Changing a nanobody one design at a time against an AbfB domain-containing protein

The target was an AbfB domain-containing protein from Streptomyces sp. NRRL S-350.

Target sequence: SPAGDKADATWIVRTGLADSSCLSFESANKPGQFLHHSAFELYLNADNGGGTFAQDATFCPTPGNSGQGSSFRSANYPTKYLRHYAYTAYIASNGGSNSWDSATSWAADTSWLVAQPWS

Starting nanobody, numbered sequentially along the chain: QVQLQESGGGLVQAGGSLRLSCAASGRTFSIAASGWFRQAPGKEREFVAAISWDGGSIYDADSVKGRFAISRDNAKNTVYLQMNSLKPEDTAVYYCAATRSFLYSVGETSFDYWGQGTQVTVSS

The predicted pose of the binder on its target:
Amino acid sequence: SPAGDKADATWIVRTGLADSSCLSFESANKPGQFLHHSAFELYLNADNGGGTFAQDATFCPTPGNSGQGSSFRSANYPTKYLRHYAYTAYIASNGGSNSWDSATSWAADTSWLVAQPWS
Amino acid sequence: QVQLQESGGGLVQAGGSLRLSCAASGRTFSIAASGWFRQAPGKEREFVAAISWDGGSIYDADSVKGRFAISRDNAKNTVYLQMNSLKPEDTAVYYCAATRSFLYSVGETSFDYWGQGTQVTVSS
Repeated sequence: SPAGDKADATWIVRTGLADSSCLSFESANKPGQFLHHSAFELYLNADNGGGTFAQDATFCPTPGNSGQGSSFRSANYPTKYLRHYAYTAYIASNGGSNSWDSATSWAADTSWLVAQPWS
Repeated sequence: QVQLQESGGGLVQAGGSLRLSCAASGRTFSIAASGWFRQAPGKEREFVAAISWDGGSIYDADSVKGRFAISRDNAKNTVYLQMNSLKPEDTAVYYCAATRSFLYSVGETSFDYWGQGTQVTVSS
């Protein structure tokens, strides 16, 4: 389930499926499956080879919005960043119409740290 | 499944030092990283520092960089926050937290387990 899945997830950082200057995140536990957005929520699914999937699964690193770590800007929604909000993950603007676009804690929620070295 | 217990809080003069401890028990093998947050009255809980299970990755908030140091003792399943050059602005309840995720945000909802908190008061 989405709520508990982060506890067991290990990610392999890959070159971005739609942009080689960016990144995609493959599940170590489910090889061939990538983190991608759909309706701004994040899911884990197999790469279907399509351009939309590749765009949805491509995230471009920027300095962390809080000043710590890194932030990951969506390649095809460039005002939205990978955000941990309400115990799940989204791509989110700082302000906007969705509940996960809340400006409260947005900078911290979009700033990510790695507990293991990049491979 | 994981229980976290902070200790070492108290009253300290500005410029002084304090060392916080966070002992973990239960399914500690599942922890990928541990960290410290703090919450001053009327403010949101904010990230202070984090350290990975293997000790290889250490992160500090800019507001404490150079003054606070996070460390760990694997034999005791304990994480420490050494707090030096304390300022009245550091007055807060300090919370130990842990995450099972190898990629985690500095936002509080990214952390799975929390201690009860320990008060640190820095007098002028």

All structures and outcomes here are computed predictions, not measurements, and real binding may differ.

Design 1 changed T to S at position 109 in the binder's CDR3. The threonine hydrogen bonded to target H84 and rested against Y87. The prediction placed this design about level with the incumbent, the best design so far, which was still the starting sequence. Serine kept the H84 bond, but the Y87 contact disappeared, as did one between binder S110 and target H84. The methyl group seemed dispensable here, and the change was not kept.

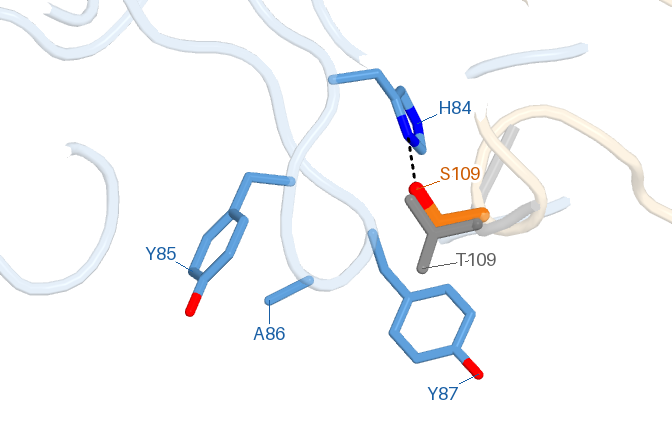
T to S at position 109 near target H84, Y85, A86 and Y87, with the old side chain gray, the new one orange and target residues blue. These views use one predicted model apiece and draw its polar contacts as dashes; the text counts only contacts that most of the models share.

Design 2 changed R to K at CDR3 position 100, where arginine only grazed target K6 and A7. The variant was expected to be about as able to bind as the incumbent. Lysine lay against target A7. One long, positive side chain could apparently stand in for another, and arginine stayed.

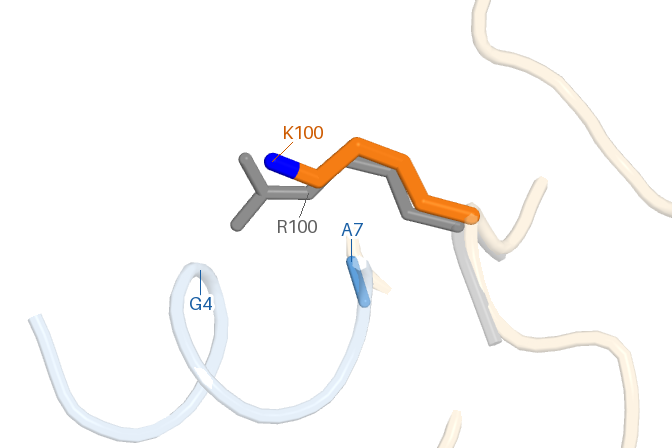
R to K at position 100, with target G4 and A7.

Design 3 changed S to N at CDR3 position 105, where serine sat against target D109 and W112. It was a weaker predicted hit than the incumbent and was discarded. No reliable bound arrangement emerged, so there were no new contacts to inspect. The larger amide may not have fitted where the loop ran close to the target.

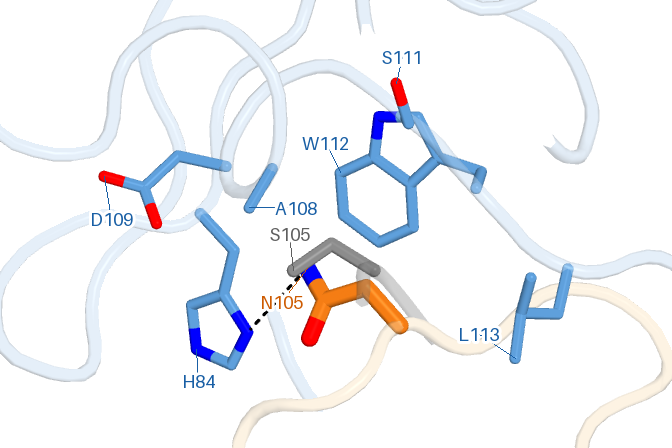
S to N at position 105, with target H84, D109 and W112 among the residues drawn.

Design 4 combined S to T at CDR2 position 52 with L to S at CDR3 position 103. Binder S52 lay against target A115, and L103 against the tryptophans W11 and W112. Predicted binding dropped, and the complex could not be modeled with confidence. Removing a leucine from two aromatic rings plausibly cost hydrophobic contact, but the branched threonine could also have contributed. Neither change was kept.

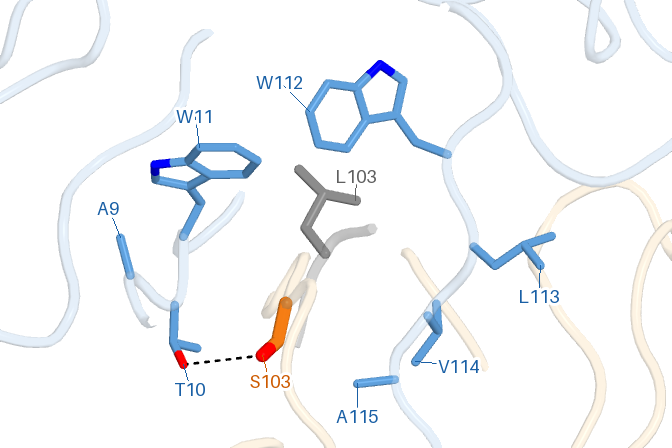
L to S at position 103, with target W11, W112 and their neighbors.

Design 5 changed A to I at CDR2 position 50, where alanine made only glancing contact with target L113. Modeling suggested that the binder lost affinity, and alanine stayed. The variant's placement on the target was uncertain. Isoleucine suits leucine chemically, but binder F47, Y59, Y104 and V106 already surrounded target L113, perhaps leaving no room.

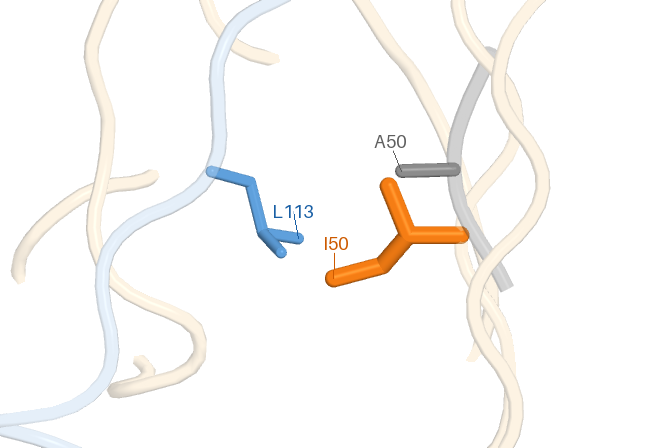
A to I at position 50, with target L113.

Design 6 paired S to F at position 52 with R to L at position 100. The serine touched target A115, while the arginine brushed K6 and A7. The prediction put the pair below the incumbent, with no dependable pose, and it was set aside. Both designs that enlarged S52 had now fared worse, which hinted at tight space, though each carried a second change that could have been responsible.

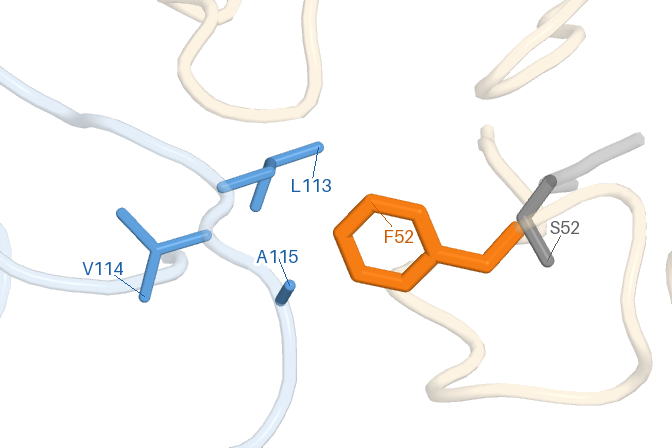
S to F at position 52, with target L113, V114 and A115.

Design 7 changed Y to V at CDR2 position 59. The tyrosine lay against target L113 and hydrogen bonded to the backbone of V114. This variant was expected to be less able to bind, so tyrosine remained. No convincing complex was found. Valine is shorter and has no hydroxyl, so it probably gave up both the packing and the bond.

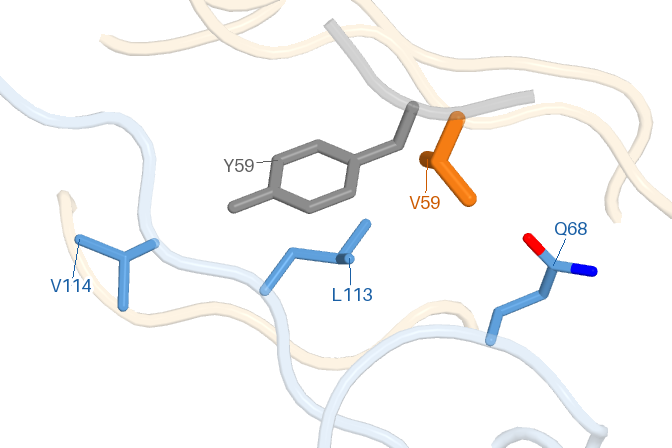
Y to V at position 59, with target Q68, L113 and V114.

Design 8 changed S to G at CDR2 position 57, where serine lightly touched target V114 and A115. It was predicted to be a comparable hit to the incumbent. Glycine made no consistent contact with the target, suggesting that this side chain contributed little at that stage. The incumbent stood.

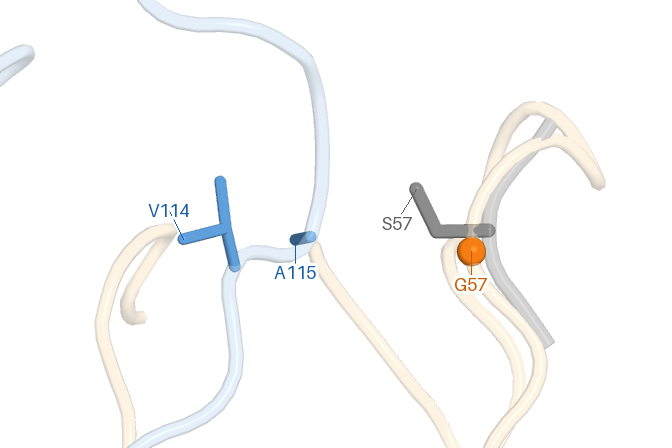
S to G at position 57, with target V114 and A115.

Design 9 made two CDR3 changes, R to S at position 100 and Y to M at position 104. The arginine skimmed target K6 and A7. The tyrosine packed against target L113 and A115, and its backbone hydrogen bonded to that of L113. Computed binding fell, no trustworthy pose emerged, and both changes were dropped. Methionine can make the same backbone bond but lacks the flat ring, which may have mattered. Losing the positive charge at position 100 was another possible cause.

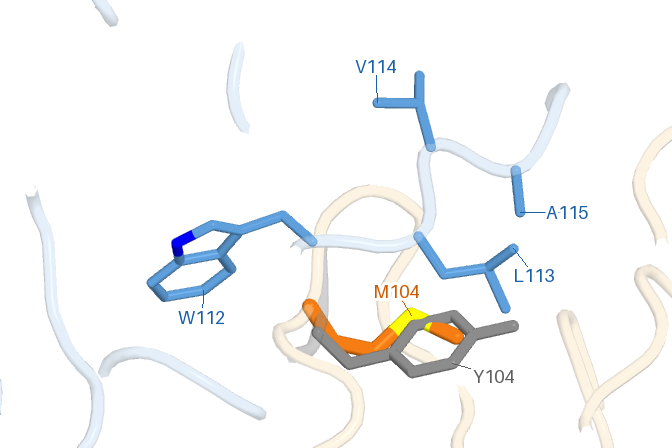
Y to M at position 104, with target W112, L113, V114 and A115.

Design 10 changed A to I at CDR1 position 33 and D to W at CDR2 position 54. Both original residues were just within reach of target A115. Modeling pointed to a loss of affinity and gave no clear bound arrangement, so the pair was rejected. Either bulky side chain might have crowded this spot, since a light contact need not mean there is space to fill.

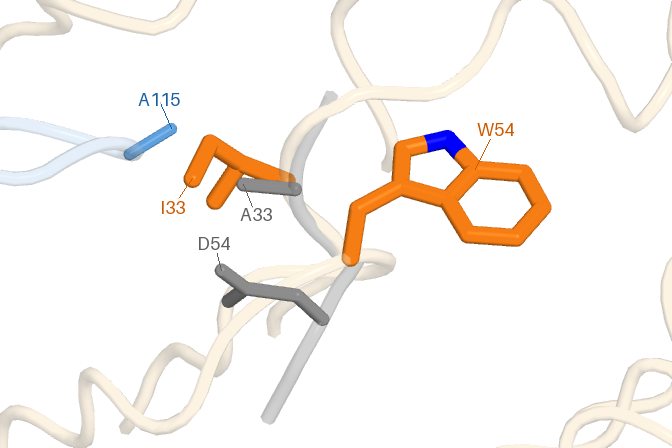
D to W at position 54 and A to I at position 33 near target A115, with the variant laid onto the earlier design's pose.

Design 11 changed S to D at position 105 and S to A at position 110, both in CDR3. Binder S105 touched target D109 and W112, and binder S110 touched target H84. The design ranked below the incumbent in the prediction, could not be placed reliably, and was not kept. Aspartate, like the asparagine tried earlier, was larger than serine, and it also brought a negative charge close to target D109. That offered a plausible explanation, although the alanine's share was unknown.

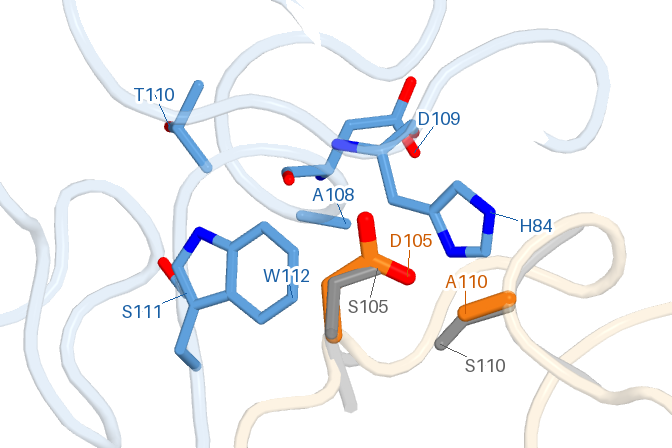
S to D at position 105 and S to A at position 110, with target H84, D109, W112 and nearby residues.

Design 12 changed D to S at position 54 and S to G at position 110. The aspartate grazed target A115, and the serine rested against target H84. The variant was expected to be better able to bind, and it became the incumbent with both changes. Binder S54 only brushed target Q116, while G110 formed a backbone hydrogen bond to H84. Glycine's flexibility may have let the loop settle into that bond, but removing the charge at position 54 could also have helped, and neither change was tried alone.

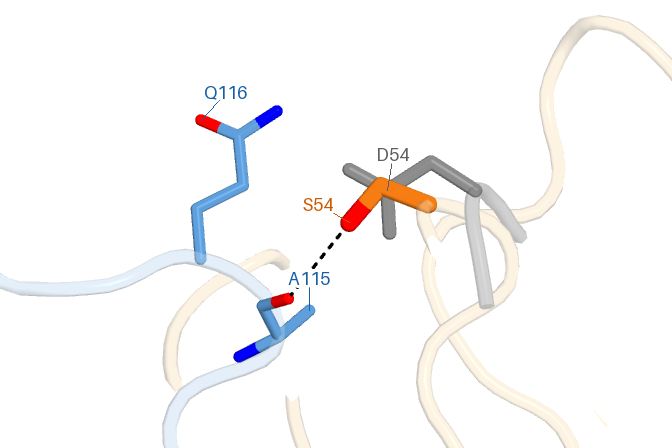
D to S at position 54, with target A115 and Q116.

Design 13 changed V to S at CDR3 position 106. The valine packed against target A108 and L113 and shared a backbone hydrogen bond with S111. This was a stronger predicted hit and became the incumbent. Serine kept the backbone bond and the L113 contact, while its hydroxyl bonded to the backbones of target A108 and S111. Elsewhere, binder S105 gained a contact with target H84 and a bond to the D109 backbone, and framework E44 reached target T104. The likely lesson was that exposed backbone can favor a small polar partner, even beside a leucine.

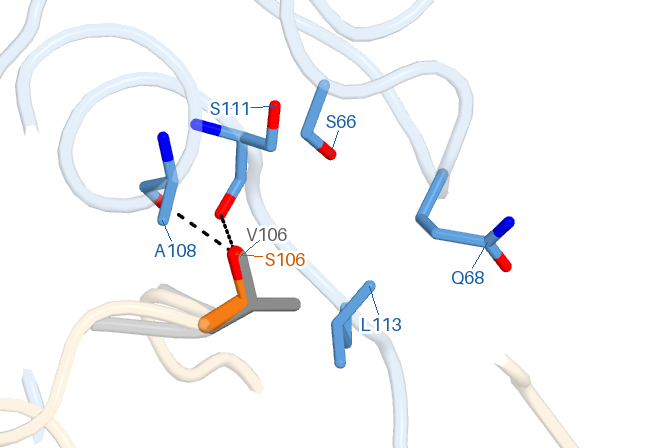
V to S at position 106, with target S66, Q68, A108, S111 and L113.

Design 14 returned to R to K at position 100. In the current incumbent, the arginine formed a salt bridge with target D8. Predicted binding stayed about level, and arginine was retained. Lysine made only faint contact with D8, so the salt bridge itself seemed to add little, as often happens with charge pairs exposed to water.

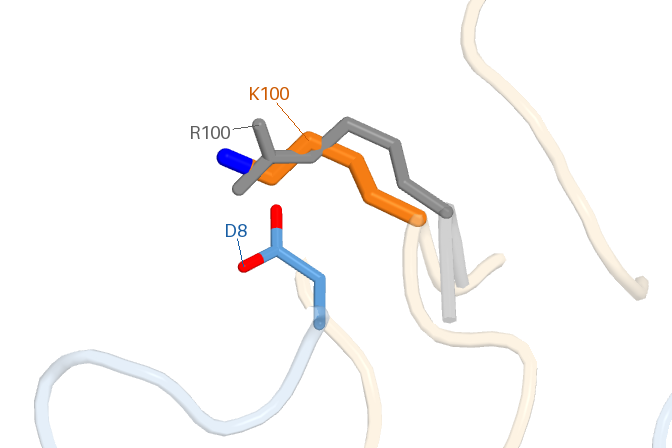
R to K at position 100, with target D8.

Design 15 changed A to T at CDR1 position 32, where alanine just reached target A115. Modeling suggested that the binder roughly retained its affinity, and the change was not carried forward. Threonine touched A115 just as lightly, while binder Y104 lost its contact with that residue. The position seemed to tolerate a little extra bulk without benefiting from it.

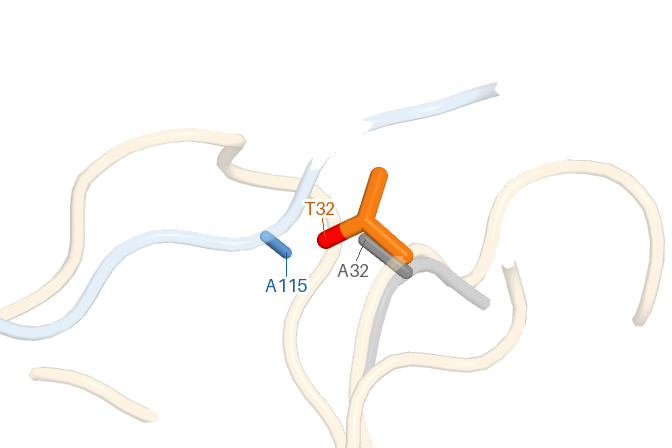
A to T at position 32, with target A115.

Design 16 revisited T to S at position 109. The threonine now bonded to target H84 through its backbone and lay against Y87. The prediction placed this design far above the incumbent, and the change was kept. Serine preserved the backbone bond, packed against target H84, Y85 and Y87, and hydrogen bonded to the backbones of A86 and Y87, although binder S101 lost a bond to the target's A7 backbone. Without the methyl group, the hydroxyl could probably nestle deeper into this target loop. The same change had made little difference in design 1, so its benefit appeared to depend on one or more of the changes accepted since, possibly the neighboring glycine.

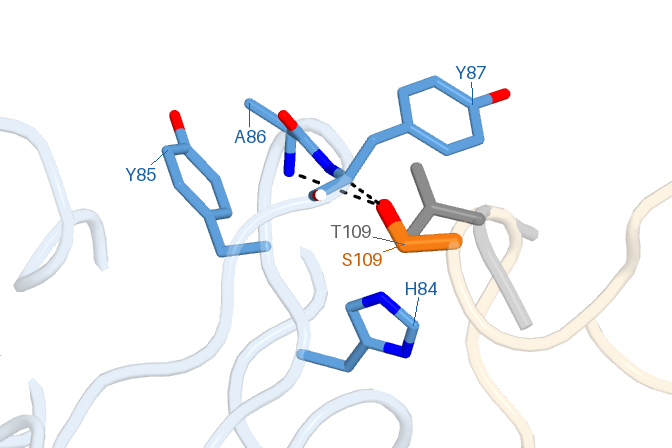
T to S at position 109, with target H84, Y85, A86 and Y87.

Design 16 was the best overall, with a confidently modeled interface and a predicted standing far above the start. It carried D to S at position 54, V to S at position 106, T to S at position 109 and S to G at position 110.

Final sequence: QVQLQESGGGLVQAGGSLRLSCAASGRTFSIAASGWFRQAPGKEREFVAAISWSGGSIYDADSVKGRFAISRDNAKNTVYLQMNSLKPEDTAVYYCAATRSFLYSSGESGFDYWGQGTQVTVSS

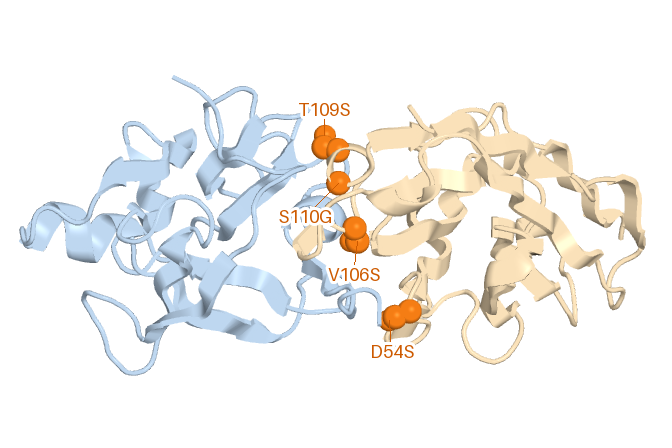
The whole final complex, with the target pale blue, the binder pale orange and side chains that differ from the start as orange spheres.

For this target, the predictions favored a CDR3 that paired its backbone with the target's, joining binder F102, Y104, S106 and G107 to target A115, L113, S111 and A108, respectively. Hydrophobic side chains accompanied that pairing. Binder F47, Y59 and Y104 covered target L113, L103 met W112, and F102 met A115 and P117. Tyrosine was preferred to valine at position 59, where it also bonded to the target's V114 backbone.

At binder positions 105, 106 and 109, the predictions favored serines, small enough to approach the target backbone and bond to it around A108 to S111 and A86 to Y87. Serine at 109 paid off in a design that already had S54, S106 and G110, while position 100 accepted either arginine or lysine. The predictions argued against asparagine at 105 and isoleucine at 50. Less certainly, because these changes came in pairs, they argued against aspartate at 105, larger residues at 33, 52 and 54, and giving up L103 or Y104.